User: A minibinder starts out against a peptidase M23 domain-containing protein from Sulfolobaceae. How does it sit?
Target: MLVSYFSSGFPSHVRIKALDISSCREYFYSPFDGEIFHIEKFFVGRPNKFSKVNYDYLILAKVKNKIIKILHVEPFLNEGDKINKGEIIGKFLENPYTGGDFLHAHIEGIKISFPKITNYDERGIGVIVNVYESYFDVKLKTYSSAGNLRGLGCCGGLLNASLPYSGYGGIIGKEVSHVKIGNTIFHIAKRRRNLTLFEIKKGLIRNWEYESTFKVLEGSPIFIGPLFEAILSYKGFPLIRFFFKTNLSIGDEIDVWKTISSMWTRSFTLW
Starting binder: SRERIKRKLRRLLRALKRYLGNRNPPRRRRIDILLRIVDTRDLTDDEIEKIKDGIDDLAYKGDERFQYMVQQFFLDLDDDD

A model of the two together, with the target as the first chain:
């Protein structure tokens, strides 16, 4: 199961109140038994080059004694419908909030805690598994583990971020004192049990126009150019999306850190 | 402290209201409700968490700048201990 905690611009992630269930598949399959009792469609933000729609849904489901919130899914069900685990709830939306990230459902109402790092491997060797015009996806062959959770090893833990889109990220499995990604040292914003949140000191909102980078709504830009999303996996292989066109092919091996460092250097040189 | 958190929440809510201006009366009204709750004497930790949840609910329908303002506030907030 692909997951992300710190690759979204939604503030509930920073509060550790939300997780993303990510997928390479079009449909969101329910991770629970429950009942849908509220569905609300609403219009969202300005489209970007990854947006296919300009709307989202708030879905509320009752699961035992809890209310689960689901966003970024167009429901195939109605208010009052029961859900069994493994059934399709709907299809993932590509809207301004998702910003070209891996397909995901934003989930609130689940208790979140982080396991301690159990195996650290920072080599960052992967294989290209998808190639598109403006991005490509890498499956990690080498990865770090925090129990059953797996991710790109960085800084003493698992890297989970969408940079520059979210403006922050997480190192899972350890409370670290130093976060360096590529050629950039990041400010440490918070430490929690088995977690370090780091940030870009000045604010950042993703804007994917052409070869242009994101615009900083306040302050100076810190990143310029297409970057990456690094997500996690329970028992599977972690994935990384790189937001630029590659001449490489599916099946080619890639060094993630060389790729990130190359993107950083180009971005800072241009701005 | 609880009073420090309330001051910070009030400051954020006023900034969000100012950013919205008159463009979205229902969302402005939701902010006003949260502001009145923040000013309630003897708020519990659970009630403060519900105010934070209310701010997150506003951010779901916010534009990128609105969401950024709320994200940065929670990144900087040192009250979770």
């Amino acid at each position: 199961m692909l997951v992300s905690y710190f690759s979204s611009g939604f503030p509930s992630h920073v509060r550790i109140k939300a997780l993303d269930i990510s997928s390479c598949r079009e449909y969101f399959y329910s991770p629970f038994d429950g009942e849908i009792f509220h569905i609300e469609k609403f219009f969202v933000g300005r489209p970007n080059k990854f947006s296919k729609v300009n709307y989202d849904y708030l879905i509320l489901a009752k699961v035992k004694n809890k209310i689960i919130k689901i966003l970024h899914v167009e429901p195939f069900l109605n208010e009052g419908d029961k859900i069994n685990k493994g059934e399709i709830i709907g299809k993932f939306l590509e809207n301004p909030y998702t910003g070209g990230d891996f397909l995901h459902a934003h989930i609130e109402g689940i208790k979140i805690s982080f396991p301690k790092i159990t195996n650290y491997d920072e080599r960052g060797i992967g294989v290209i598994v998808n190639v598109y015009e403006s991005y490509f996806d890498v499956k990690l062959k080498t990865y770090s583990s925090a129990g059953n959770l797996r991710g790109l090893g960085c800084c003493g833990g698992l890297l989970n971020a969408s940079l520059p889109y979210s403006g922050y990220g997480g190192i899972i499995g350890k409370e670290v004192s130093h976060v360096k990604i590529g050629n950039t040292i990041f400010h440490i914003a918070k430490r929690r049990r088995n977690l370090t949140l780091f940030e870009i000191k000045k604010g950042l909102i993703r804007n994917w126009e052409y070869e242009s980078t994101f615009k900083v709504l306040e302050g100076s830009p810190i990143f310029i150019g297409p970057l990456f999303e690094a997500i996690l996996s329970y028992k599977g292989f972690p994935l990384i999306r790189f937001f630029f066109k590659t001449n490489l092919s599916i099946g080619d091996e890639i060094d993630v850190w060389k790729t990130i460092s190359s993107m950083w250097t180009r971005s800072f040189t241009l701005w | 402290s609880r009073e420090r958190i309330k001051r910070k929440l009030r400051r954020l809510l006023r900034a969000l209201k100012r950013y919205l201006g008159n463009r979205n009366p229902p969302r402005r009204r939701r902010i006003d409700i949260l502001l009145r709750i923040v000013d309630t004497r003897d708020l519990t930790d659970d009630e403060i968490e519900k105010i934070k949840d209310g701010i997150d609910d506003l951010a779901y329908k916010g534009d990128e700048r609105f969401q950024y303002m709320v994200q940065q506030f929670f990144l900087d907030l040192d009250d979770d201990d």

Advisor: The binder uses its third and fourth helices. On helix 3, E49, D53 and D56 form salt bridges with target R15, D57 pairs with target K69, and Y60 reaches target F10, L71 and E108. Helix 4 lies across target P11, V14 and Y168. The structures are models, so every effect on binding is a prediction, not a measurement. Each mutant is compared with the reference, the best design so far.

User: What does V70A do?

Advisor: Predicted affinity increases, and this mutant becomes the reference. In helix 4, alanine touches target P11 just as valine does, while binder Y60 gains contact with target K69. The smaller side chain may let the helix settle more comfortably against the proline.

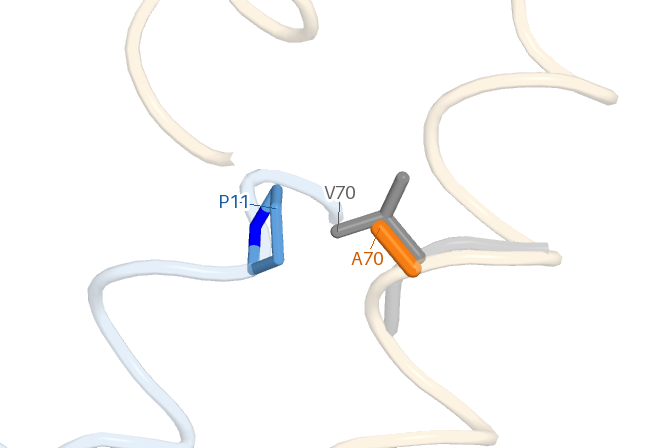
V70A beside target P11, with the old side chain gray, the new one orange and target residues blue. Dashes in these pictures mark polar contacts in a single prediction; the text follows the consensus of the predictions, so the two can differ.

User: And K61T with L75K?

Advisor: The pair is predicted to be damaging, so the reference stays. At binder position 61, threonine keeps the contact with target F42 but loses the salt bridge to E40. At 75, lysine still touches target V14 and Y168, trading contact with L197 for a salt bridge to E199. Either the lost ion pair or a charge on a largely nonpolar patch could be responsible.

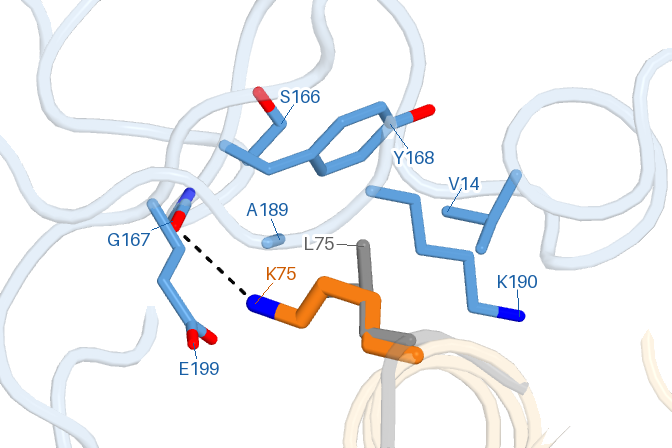
L75K with target V14, Y168 and E199.

User: How about E64M with L75W?

Advisor: This mutant ranks lower and is dropped. Binder E64 only grazes target L217, whereas methionine rests on N207. Tryptophan at 75 spreads onto target A189, K190 and E199, hydrogen bonding to the latter two. Its neighbors lose ground, though: binder Q71 leaves target Y168, and F74 loses both V14 and its backbone hydrogen bond to K190. The large ring may displace them, but the methionine could also contribute.

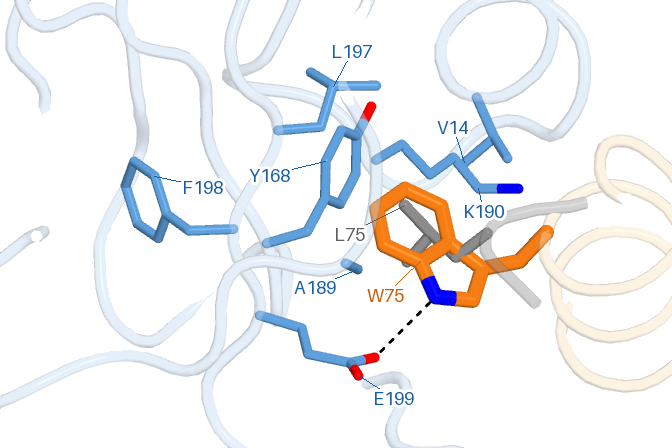
L75W among target V14, Y168, K190 and E199.

User: What happens with Y60N?

Advisor: The modelled interaction gets stronger, and Y60N joins V70A in the reference. This helix 3 asparagine gives up tyrosine's packing on target K69 and E108, yet keeps contact with F10 and L71, the hydrogen bond to E108 and the backbone bond to Y97. Binder K61 also gains a backbone bond to Y97. A compact polar group seems to do the job with less bulk.

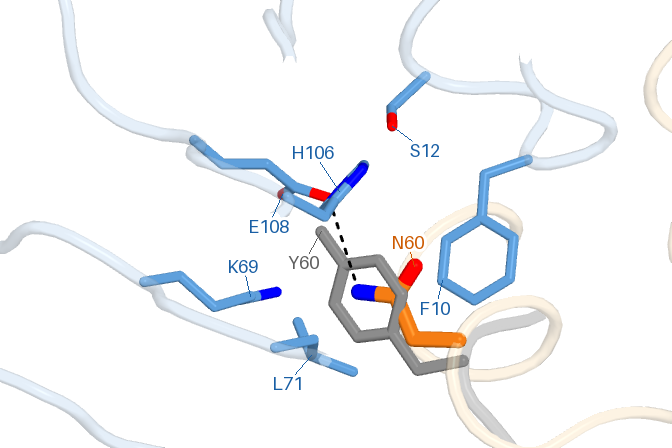
Y60N near target F10, K69, L71 and E108.

User: And Q67N together with F74W?

Advisor: The combination is predicted to be advantageous, and both helix 4 mutations are carried forward. The shorter residue at 67 leaves target F10 but stays on P11. Tryptophan at 74 keeps phenylalanine's contacts with target P11, V14 and R15, and the backbone bond to K190. Binder N60 gains a hydrogen bond to target K69, while D56 gains contact with P11 and loses a bond to the S12 backbone. The broader ring may cover its patch better, but neither mutation can be credited alone.

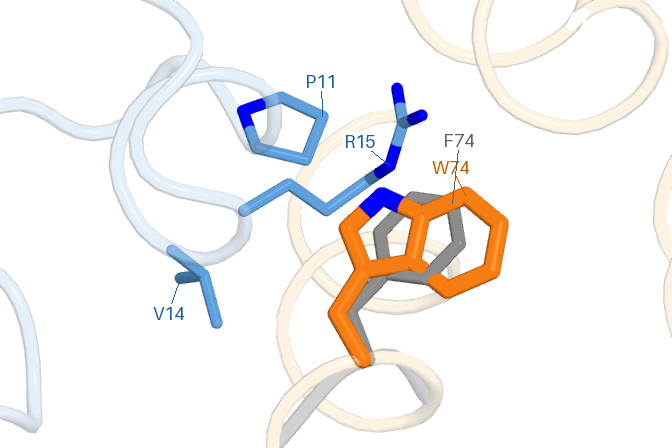
F74W against target P11, V14 and R15.

User: What about L75Y with D79S?

Advisor: Predicted affinity decreases sharply, and neither is kept. In the reference, binder L75 lies against target V14, Y168 and E199, while loop residue D79 only skims K190, R191 and R192. The mutant cannot be placed reliably, so there are no new contacts to read. Tyrosine may crowd the site, or removing an acid near that basic stretch may matter.

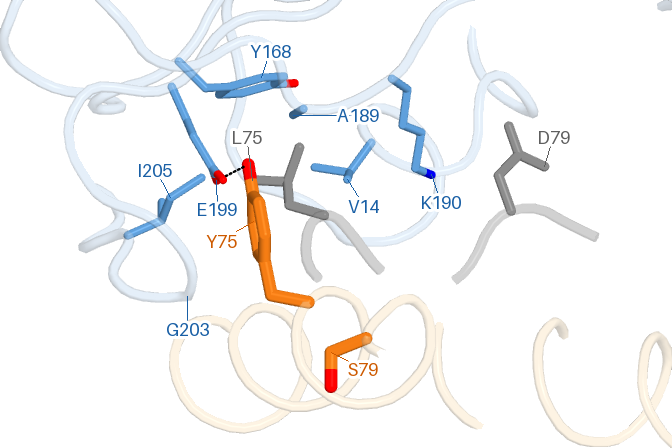
L75Y and D79S, with target V14, Y168, K190 and E199.

User: How does K52Y fare?

Advisor: It ranks lower, leaving the reference unchanged. Both lysine and tyrosine lean from helix 3 onto target R15. Binder D56 and Q71 pick up packing on target R15 and V14 respectively, while N60 loses F10. These shifts do not clearly explain the decline.

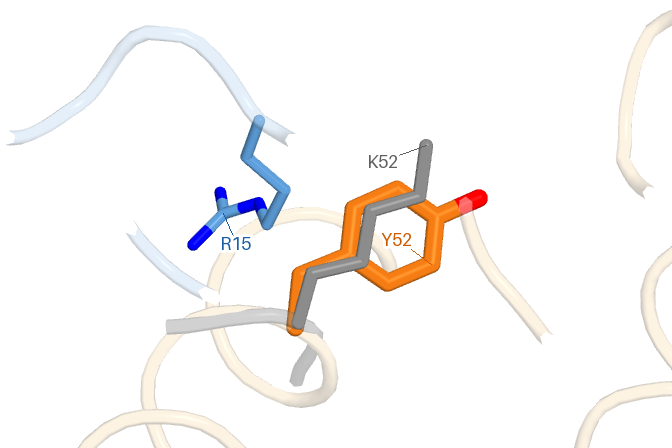
K52Y beside target R15.

User: And the charge reversal R65E?

Advisor: It is predicted to be tolerated, with no clear gain, so R65 stays. The binder arginine, in helix 4, pairs with target E218, whereas glutamate rests on L217. That salt bridge apparently adds little, or the new contact offsets its loss.

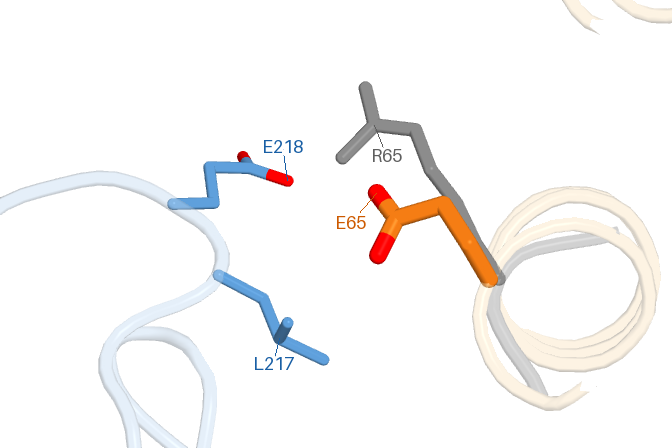
R65E near target L217 and E218.

User: What do N60T and E64P do together?

Advisor: The modelled interaction gets weaker, and both are set aside. Threonine at binder position 60 keeps target K69, L71 and Y97, but loses F10 and the hydrogen bond to E108. Proline at 64 gives up the hydrogen bond that glutamate now makes to target N207 and only brushes that loop. Binder D76 also loses its salt bridge to target K201. Threonine may be too short, and proline may disturb helix 4, but their effects cannot be separated.

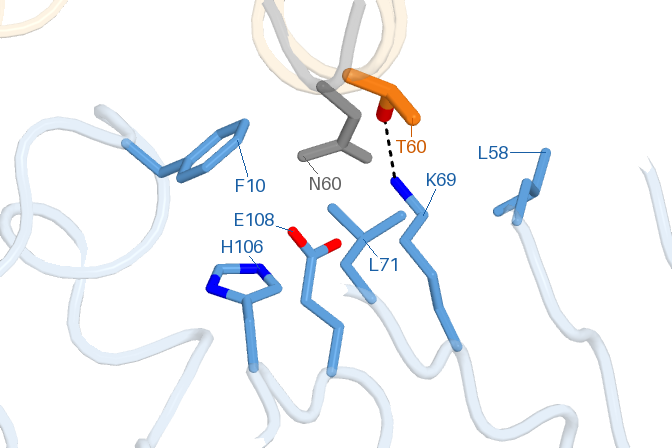
N60T with target F10, K69, L71 and E108.

User: How about R65Q with Y68F?

Advisor: Predicted affinity is essentially unchanged, and the reference stands. Binder Q65 loses the salt bridge to target E218 and finds no lasting partner, which again suggests that this ion pair is dispensable. Phenylalanine at 68 sits on target L204 as tyrosine does, so the hydroxyl seems unnecessary.

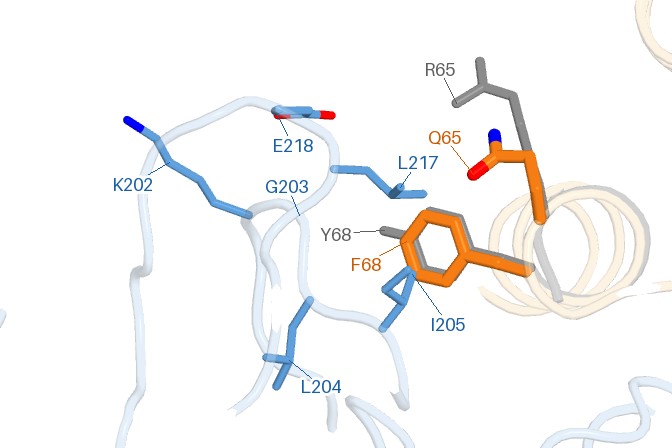
Y68F and R65Q, with target L204, L217 and E218.

User: What does D56N do?

Advisor: It is predicted to be severely damaging and is not adopted. In helix 3, binder D56 nestles against target P11 and S12 and forms a salt bridge with R15. With asparagine, the model finds no dependable binding arrangement. Since the two side chains are nearly the same size, the lost negative charge is the likely cause.

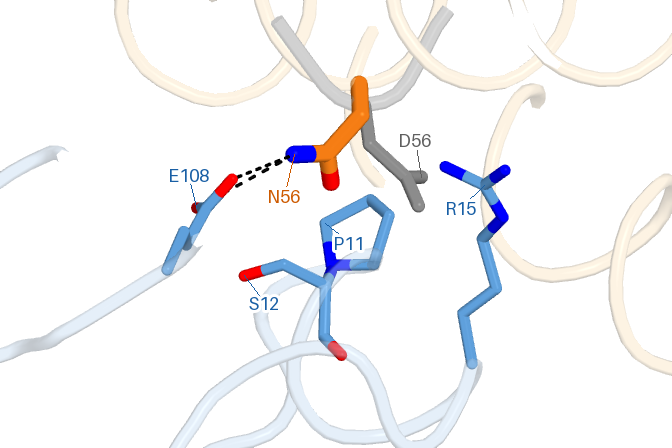
D56N near target P11, S12 and R15.

User: And Q71L?

Advisor: It ranks about level with the reference, which keeps Q71. Leucine in this helix 4 position loses the hydrogen bond to the target S166 backbone, retains P11 and Y168, and adds G9 and V14. Nearby, binder Q72 gains a hydrogen bond to target E199 as L75 loses contact with it. Extra nonpolar packing may balance the lost S166 bond.

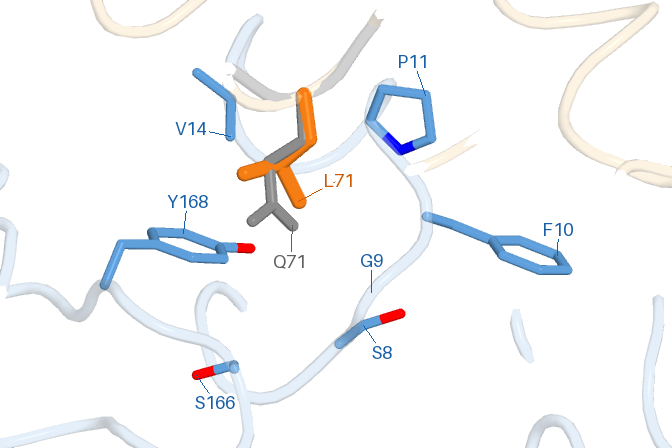
Q71L among target G9, P11, V14, S166 and Y168.

User: What about D56W?

Advisor: The modelled interaction gets much weaker, so D56 stays. The mutant has no trustworthy placement on the target. Tryptophan cannot form the salt bridge to target R15, and it brings a large ring next to P11 and S12. Asparagine also ranks far lower without that bulk, so the missing charge is the simplest shared explanation.

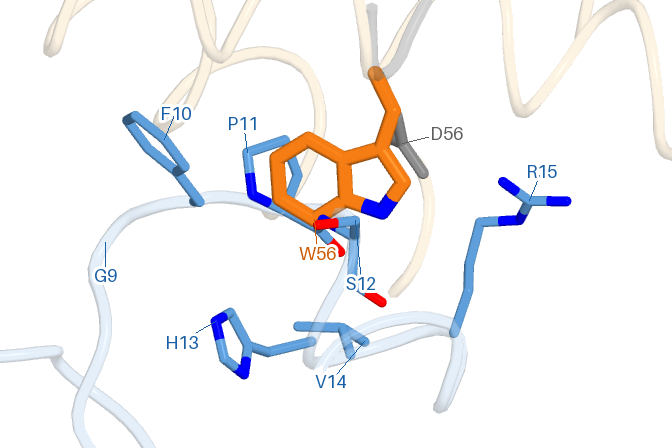
D56W overlaid on the reference pose, with target P11, S12 and R15.

User: How does L75M fare?

Advisor: The mutation is predicted to be tolerated but brings no clear benefit, so L75 remains. Methionine touches the same target residues, V14, Y168 and E199. A flexible nonpolar side chain of similar size appears to substitute well.

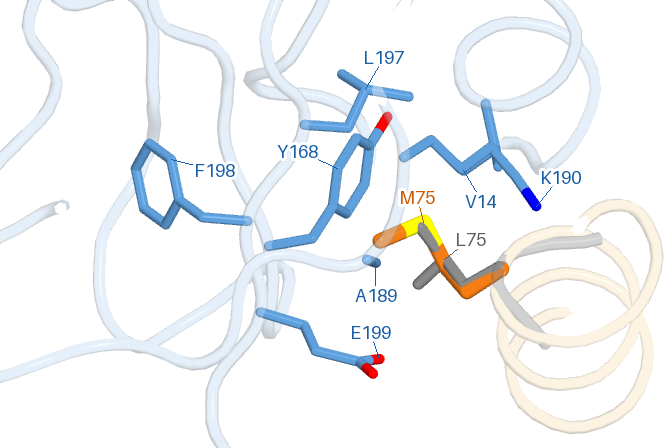
L75M with target V14, Y168 and E199.

User: Which design is best overall?

Advisor: The one carrying Y60N, Q67N, V70A and F74W. It ranks far higher than the start, and its interface is predicted with confidence.
Final binder: SRERIKRKLRRLLRALKRYLGNRNPPRRRRIDILLRIVDTRDLTDDEIEKIKDGIDDLANKGDERFNYMAQQFWLDLDDDD

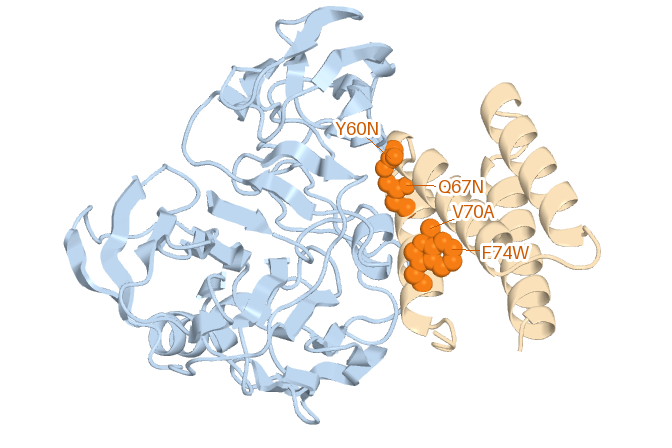
The final complex, with the target pale blue, the binder pale orange and side chains that differ from the start as orange spheres.

User: So what does this target want from a binder?

Advisor: The predictions most clearly favor aspartate at binder position 56, facing target R15 alongside the acids E49 and D53. At 60 they favor asparagine, compact but able to hydrogen bond with target K69 and E108. Over target P11 they favor a small alanine at 70, plus the pairing of N67 with W74. Position 75 suits a medium-sized nonpolar residue, leucine or methionine, against target V14 and Y168. Positions 65, 68 and 71 accept some variation.

The predictions argue against removing the charge at 56 or putting tyrosine at 52. Lysine or a large ring at 75, threonine at 60 or 61, methionine or proline at 64, and serine at 79 also call for caution, though each ranks lower only as part of a double mutant.